# A nanobody against a Dongia deserti response regulator

The target, a response regulator from Dongia deserti (possibly one domain of it): MVLAEHGRRIRVLVVDDDPGVAAITRQMAEQLGHVVESIGDSRLFVTAVVRFKPDVIIIDVLMPEVDGFELMQCLIDLDYTGHVVVMSGAENYPAMVASIAKAKGRMTVAALHKPFRLAELKAALGHAAGRGSSEG

The starting nanobody: QVQLVETGGGLVQAGGSLRLSCATSGFTISRSYMGWYRQAPGKERELVASIASSGFTDYADSVKGRFTISRDNAKNTISLEMNSLKPDDTAVYYCNIVRYLHEAEDNWGQGTQVTVSS

The two are predicted to dock like this:
């Protein structure tokens, strides 16, 4: 199967103010063959989304400057049609995923527990890697 | 019908100032992320300033500290105050709703030409 995974290269935006988590997440996504950008400052979020045009946005909900729901509302207002992966610790994960899924607009949402392995990141990104359209 | 009308462009010398205005109709800007884009000859249209419904603003690095976006929800307008203009700011400037992707059927105004001479 020569080209199956190669034809699913996507653009991944990592939003996490922890530089260690951002670096590991970027490294894993790049190992999977994707184009990755990261930001640690949530004030840059709208510009990053519009300029980089990510197929997937990975958001850490525990950033100190902004509520994760506020970023999700920004994506709804932008008419974002890609995939969102919400990273969190394990405690309230299932309830948070269910709440986010109800409020997602035109985007798809998955959740990712920290700490995570490469296989778990691959699975979280795999739905978006199957999408080929930029027309939303 | 959504309409966007940009005004305020012109010819200025480097270091000069201009104030752009955007009149909108056919939608209410109060709930929208609004922005100013520019397009130089041979380049893609780029977002240079944005303002959220909450009033939060963001700027491209190339214009930060020199440009100021503002909104007037009552008049359904946005503005761009441009100071310390450089020849590299020469472009046609457009306002619009900020979106993840602008599609071919999206409405754009005619824009307003800004030309900065050295």
């Amino acid at each position: 199967m020569v080209l199956a995974e190669h034809g699913r290269r996507i653009r991944v935006l990592v939003v996490d103010d922890d530089p260690g988590v951002a670096a590991i997440t970027r490294q894993m996504a790049e190992q999977l063959g994707h184009v990755v950008e990261s930001i640690g400052d949530s004030r840059l979020f709208v510009t990053a989304v519009v300029r980089f045009k990510p197929d997937v946005i990975i958001i850490d909900v525990l950033m100190p400057e902004v509520d994760g729901f506020e970023l999700m509302q920004c994506l709804i207002d932008l008419d974002y049609t890609g995939h969102v992966v919400v990273m969190s610790g394990a405690e309230n994960y299932p309830a948070m995923v269910a709440s986010i899924a109800k409020a997602k607009g035109r985007m798809t949402v998955a959740a990712l527990h920290k700490p995570f392995r490469l296989a778990e990141l691959k699975a979280a990104l795999g739905h978006a890697a199957g999408r080929g359209s930029s027309e939303g | 019908q959504v309409q966007l009308v940009e005004t305020g462009g012109g010819l200025v010398q480097a270091g000069g100032s201009l104030r752009l205005s955007c009149a909108t109709s056919g939608f209410t800007i109060s709930r929208s992320y609004m922005g100013w884009y520019r397009q130089a000859p041979g380049k893609e249209r780029e977002l240079v300033a944005s303002i959220a419904s909450s009033g939060f603003t963001d700027y491209a690095d190339s214009v930060k500290g020199r440009f100021t976006i503002s909104r007037d929800n009552a008049k359904n307008t946005i503005s761009l105050e441009m100071n310390s203009l450089k020849p590299d700011d020469t472009a046609v400037y457009y306002c619009n709703i900020v979106r993840y992707l602008h599609e071919a059927e999206d409405n754009w105004g005619q824009g307003t030409q800004v030309t900065v001479s050295s």

The site on the target combines helical residues (Arg43, Leu44, Val46, Thr47, Val49, Val50, Arg51, Asp77, Leu78) with loops (Lys53, Pro54, Asp79 through Gly82). Numbering is sequential along each chain, not an antibody scheme. Every structure and outcome here is a computed prediction, with no binding measured.

Each mutant is built on the best design so far and compared with it.

## CDR3 and the target's loops

For predicted binding, p.Arg99Leu + p.Tyr100Asn is strongly detrimental. The binder's Arg99 only grazes the target's Val50 and Leu78, but Tyr100 lies against Val49, Lys53 and Tyr80 and hydrogen-bonds to the Pro54 and Leu78 backbones. Asparagine offers much less packing surface, and the mutant has no reliable placement.

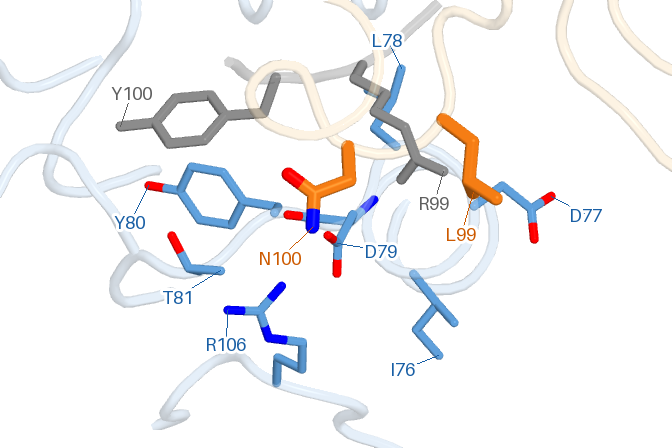
p.Arg99Leu + p.Tyr100Asn on the earlier pose near target Leu78 and Tyr80, with old side chains gray, new ones orange and target residues blue. Each close-up shows one of several predicted models, with close polar atoms joined by dashes; a bond that most other predictions lack is treated as absent in the text.

The p.Arg99Leu mutant loses heavily on predicted affinity, again without a credible pose. Arginine's faint contacts don't explain this, though its positive charge may suit the target's nearby Asp77 and Asp79.

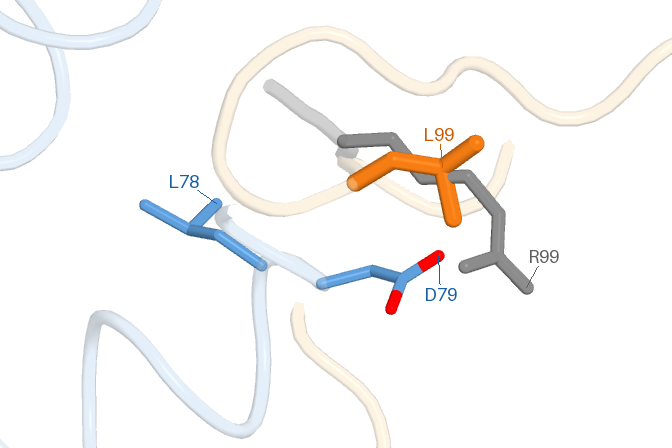
p.Arg99Leu on the earlier pose, beside target Leu78 and Asp79.

## CDR2, CDR1 and the helical face

What p.Ser50Arg + p.Leu101Tyr does is sharply reduce predicted binding. The binder's Ser50 skims the target's Val46, and Leu101 rests on Lys53. No dependable complex emerges; arginine may be too bulky in CDR2, but the replacements aren't separated.

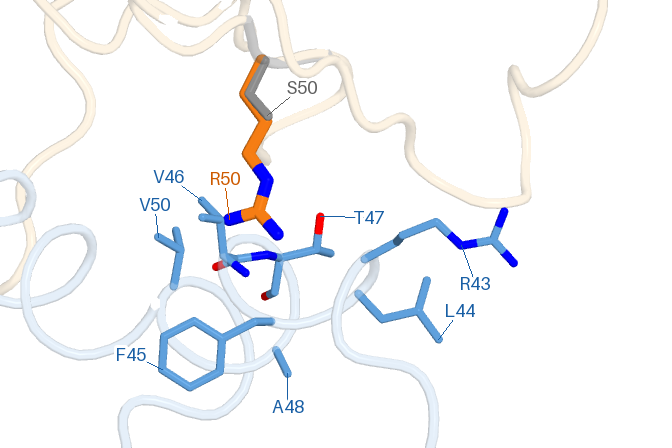
p.Ser50Arg on the earlier pose, near target Val46, Thr47 and Val50.

With p.Phe56Glu, modelled binding is greatly diminished. The binder's Phe56 leans on the target's Arg43. Glutamate might seem a natural partner for arginine, yet the pose becomes uncertain, suggesting that the ring matters more than an opposite charge.

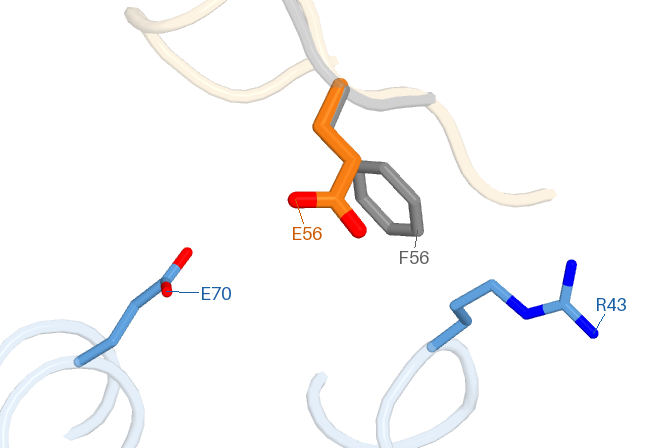
p.Phe56Glu on the earlier pose, with target Arg43 and Glu70.

For p.Phe56His + p.Glu103Leu, expected affinity falls steeply, and no convincing pose remains. The binder's Glu103 has no lasting target contact, so suspicion falls on the smaller, more polar ring at 56, without proof.

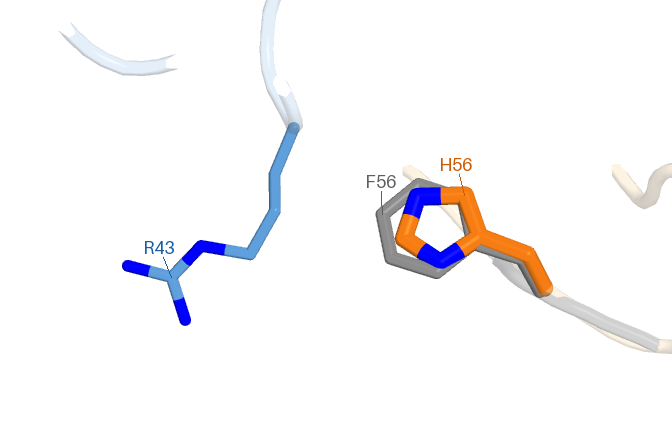
p.Phe56His on the earlier pose, beside target Arg43.

For predicted binding, p.Tyr33His is beneficial. In CDR1, histidine keeps tyrosine's contacts with the target's Val46 and Cys74 and adds Leu78. The binder's Leu47 also gains the target's Thr47, while its Ser54 hydrogen-bonds to Glu70 and Phe56 packs there. The smaller ring may allow a closer fit. This becomes the best design so far.

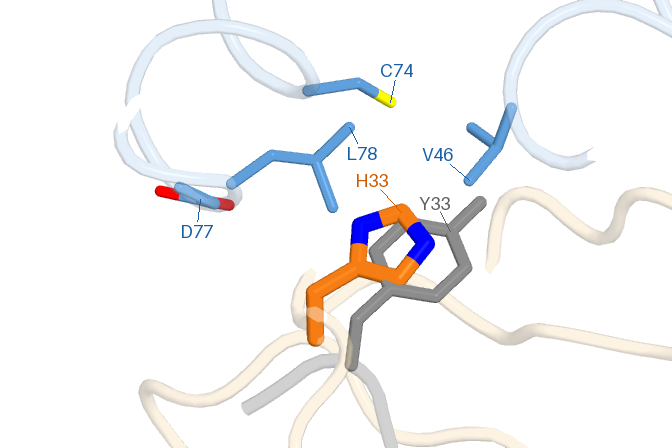
p.Tyr33His among target Val46, Cys74, Asp77 and Leu78.

The p.Ser54Met + p.Asp58His mutant loses on computed affinity. Methionine at binder position 54 gives up the hydrogen bond to the target's Glu70. The binder's Asp58 hydrogen-bonds to the target backbone from Phe45 to Thr47, as aspartate often does at the start of a helix. Histidine keeps a bond to Thr47 but loses those backbone bonds. Either loss could matter.

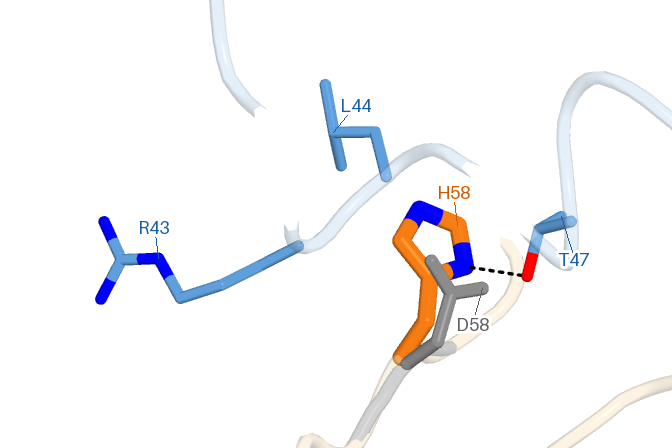
p.Asp58His with the old binder laid onto the new pose, near target Arg43, Leu44 and Thr47.

## Both edges of the interface

What p.Arg99Met + p.Tyr100Ile does is cut predicted binding severely, leaving no trustworthy pose. The binder loses its CDR3 charge near the target's Asp79 and its ring against Val49, Lys53 and Tyr80. The result echoes p.Arg99Leu, so it cannot be pinned on isoleucine.

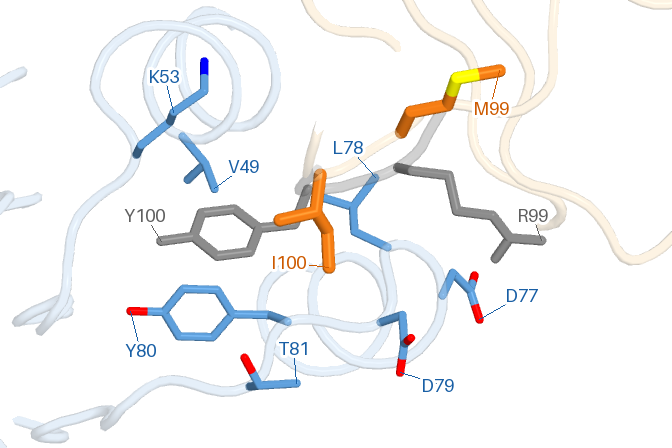
p.Arg99Met + p.Tyr100Ile on the earlier pose, near target Lys53, Asp79 and Tyr80.

With p.Phe56Tyr + p.Glu105Val, modelled binding is diminished. The binder's Tyr56 retains phenylalanine's packing on the target's Val66, Glu70, Leu71 and Cys74 and adds a hydrogen bond to the Ser42 backbone, but Ser54 loses its bond to Glu70. Binder position 105 makes no steady contact either way. A new hydrogen bond need not mean a better design.

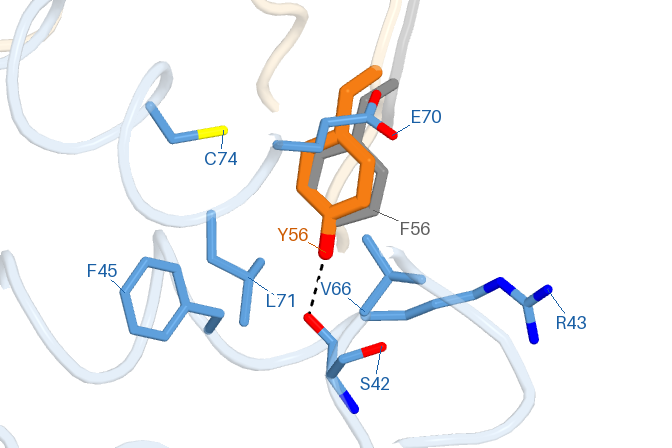
p.Phe56Tyr with target Ser42, Val66, Glu70, Leu71 and Cys74.

For p.Tyr100Trp + p.Leu101Pro, expected affinity falls. The binder's Trp100 adds packing on the target's Pro54 and a hydrogen bond to Thr81, but loses tyrosine's bonds to the Lys53 and Pro54 backbones. Pro101 still touches Lys53, though it may constrain CDR3 awkwardly.

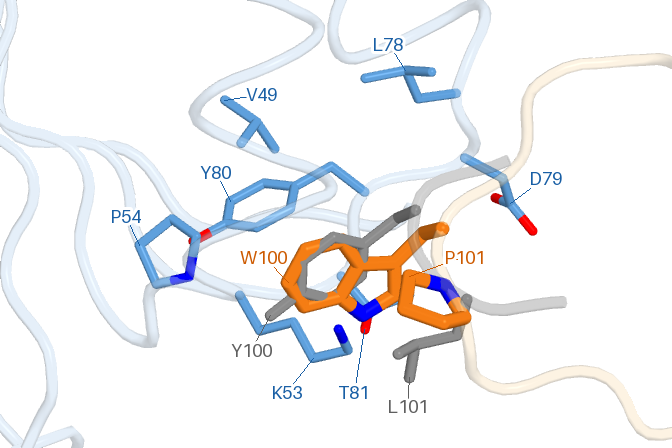
p.Tyr100Trp + p.Leu101Pro beside target Lys53, Pro54, Tyr80 and Thr81.

For predicted binding, p.Ser54Asp is detrimental. The binder's serine hydrogen-bonds to the target's Glu70, whereas aspartate finds no stable partner, plausibly because like charges repel. The pose shifts: the binder's Phe56 moves from Glu70 to Arg43, and His33 leaves Cys74.

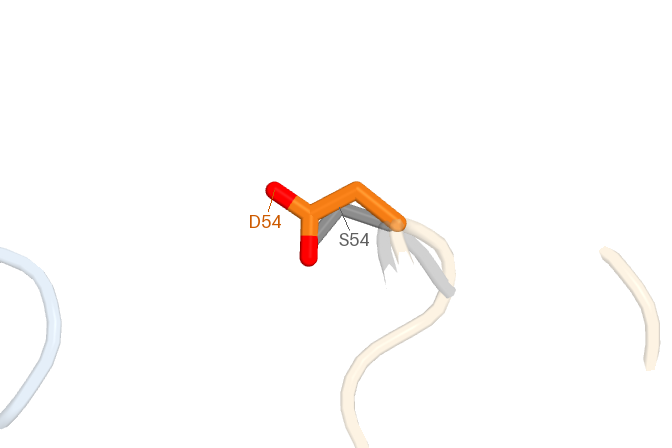
p.Ser54Asp with the old binder laid onto the new pose and no target residue close enough to draw.

## The rings at binder positions 33 and 56

The p.His33Tyr + p.Glu105Tyr mutant loses badly on computed affinity, with no reliable pose. It removes the histidine that sits against the target's Val46, Cys74 and Leu78. Yet the starting nanobody docks with Tyr33, so Tyr105 probably contributes, for reasons the contacts don't reveal.

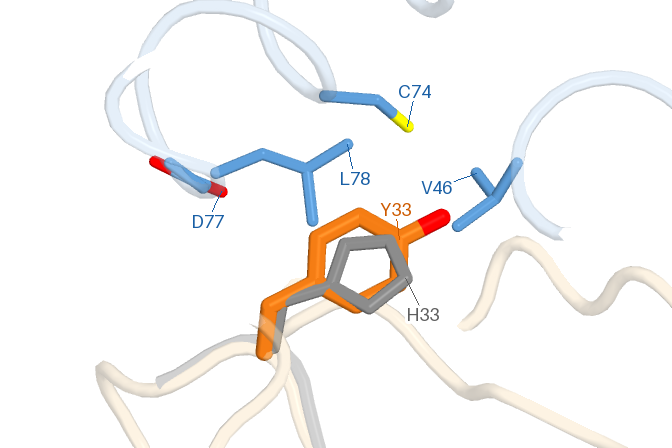
p.His33Tyr on the earlier pose, with target Val46, Cys74, Asp77 and Leu78.

What p.His33Tyr + p.Val98Tyr does is greatly weaken predicted binding, and placement again becomes uncertain. The binder's His33 and Val98 both touch the target's Leu78, so tyrosines at both positions may crowd that spot.

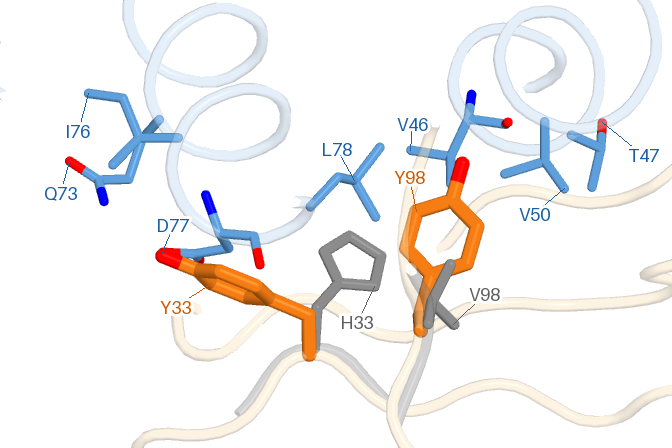
p.His33Tyr + p.Val98Tyr on the earlier pose, near target Val46, Val50 and Leu78.

With p.Phe56Tyr alone, modelled binding is diminished. The binder's ring keeps the target's Glu70 but loses Val66, Leu71 and Cys74, and Ser54 again loses its hydrogen bond. In both Tyr56 mutants, the hydroxyl seems to disturb the local fit.

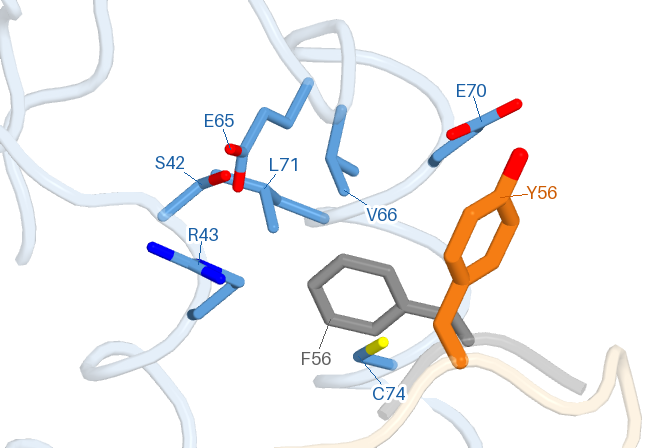
p.Phe56Tyr with target Val66, Glu70, Leu71 and Cys74.

## Around the target's Val46 and Val50

For p.Ser50Gly + p.Val98Leu, expected affinity rises. The binder's Leu98 packs on the target's Val50, where valine met Leu78, and Gly50 just brushes Thr47. The pose shifts: the binder's His33 trades Cys74 for packing and a hydrogen bond with Asp77, Phe56 gains Arg43, and Ser54 releases Glu70. Glycine may make room while leucine reaches further, but neither is tested alone. Both are carried forward.

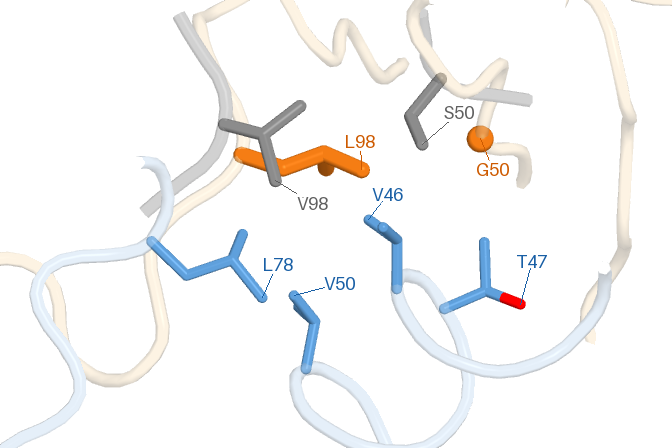
p.Ser50Gly + p.Val98Leu near target Val46, Thr47, Val50 and Leu78.

For predicted binding, p.Phe56Trp + p.Leu98Ile is strongly detrimental. The binder's Ile98 adds the target's Val46 and Leu78 to its Val50 contact, but Trp56 keeps Arg43 while losing Leu44. The binder's His33 also loses its bond to Asp77, and Tyr100 its packing on Pro54. Extra hydrophobic contact apparently cannot offset these disturbances.

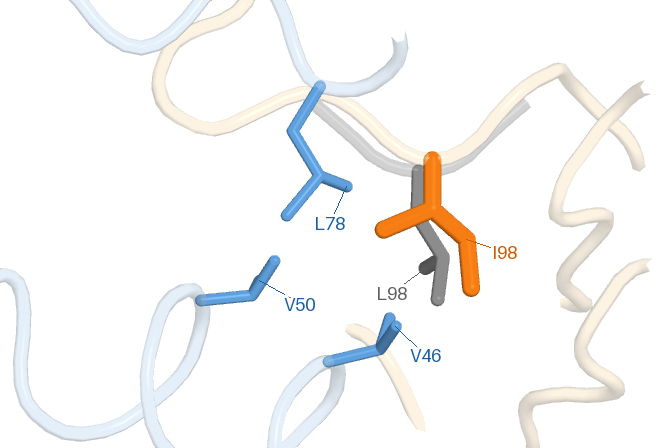
p.Leu98Ile among target Val46, Val50 and Leu78.

The p.Ala52Val + p.Tyr100Trp mutant wins on computed affinity, and both replacements stay. The binder's Val52 offers the target's Val46 a larger hydrophobic partner. Trp100 preserves tyrosine's packing and its hydrogen bonds to the Pro54 and Leu78 backbones, while adding Val49 and Thr81. Tryptophan lost earlier alongside Pro101 in a different background, so its own contribution remains uncertain.

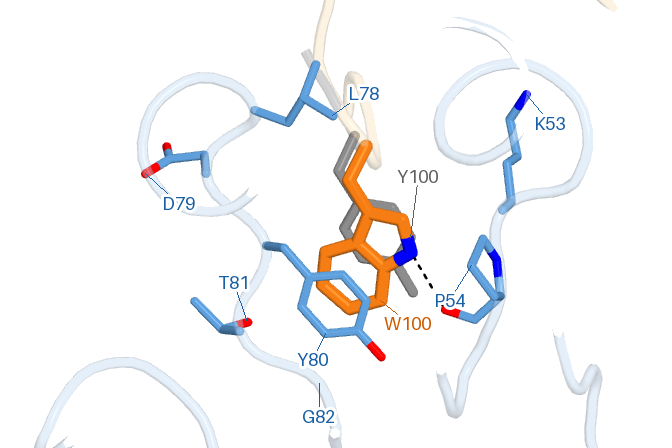
p.Tyr100Trp beside target Lys53, Pro54, Leu78, Tyr80 and Thr81.

## What this target wants

The best design overall carries p.Tyr33His + p.Ser50Gly + p.Ala52Val + p.Val98Leu + p.Tyr100Trp. Its interface is confidently modelled, and it is predicted to bind far better than the starting nanobody.

Its sequence: QVQLVETGGGLVQAGGSLRLSCATSGFTISRSHMGWYRQAPGKERELVAGIVSSGFTDYADSVKGRFTISRDNAKNTISLEMNSLKPDDTAVYYCNILRWLHEAEDNWGQGTQVTVSS

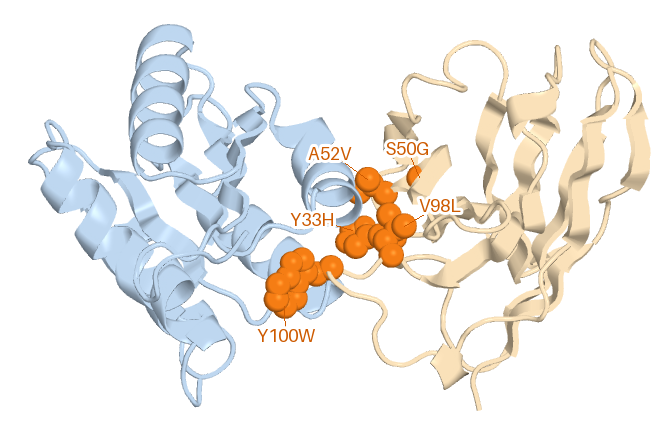
The final complex, with the target pale blue, the binder pale orange and side chains that differ from the start as orange spheres.

The predictions favor a hydrophobic center, with the binder's Tyr37, Leu47 and Leu98 on the target's Val50, and its Val52 on Val46. Binder position 50 appears best kept small. At one edge, they favor a large aromatic at binder position 100, lying against the target's Val49, Lys53, Pro54 and Tyr80, with Leu101 alongside. At the other, they favor the binder's Phe56 against the target's Arg43 and Leu44.

Polar binder residues complete the fit: His33 hydrogen-bonds to the target's Asp77, Arg99 to that residue's backbone, and Asp58 to Thr47, while also forming a salt bridge with Arg51.

In the binder, the predictions argue against leucine at 99, aspartate at 54, and glutamate or tyrosine at 56. Evidence from paired replacements also counsels caution with bulk at 50, tyrosine at 98, proline at 101, and giving up Asp58 or the ring at 100.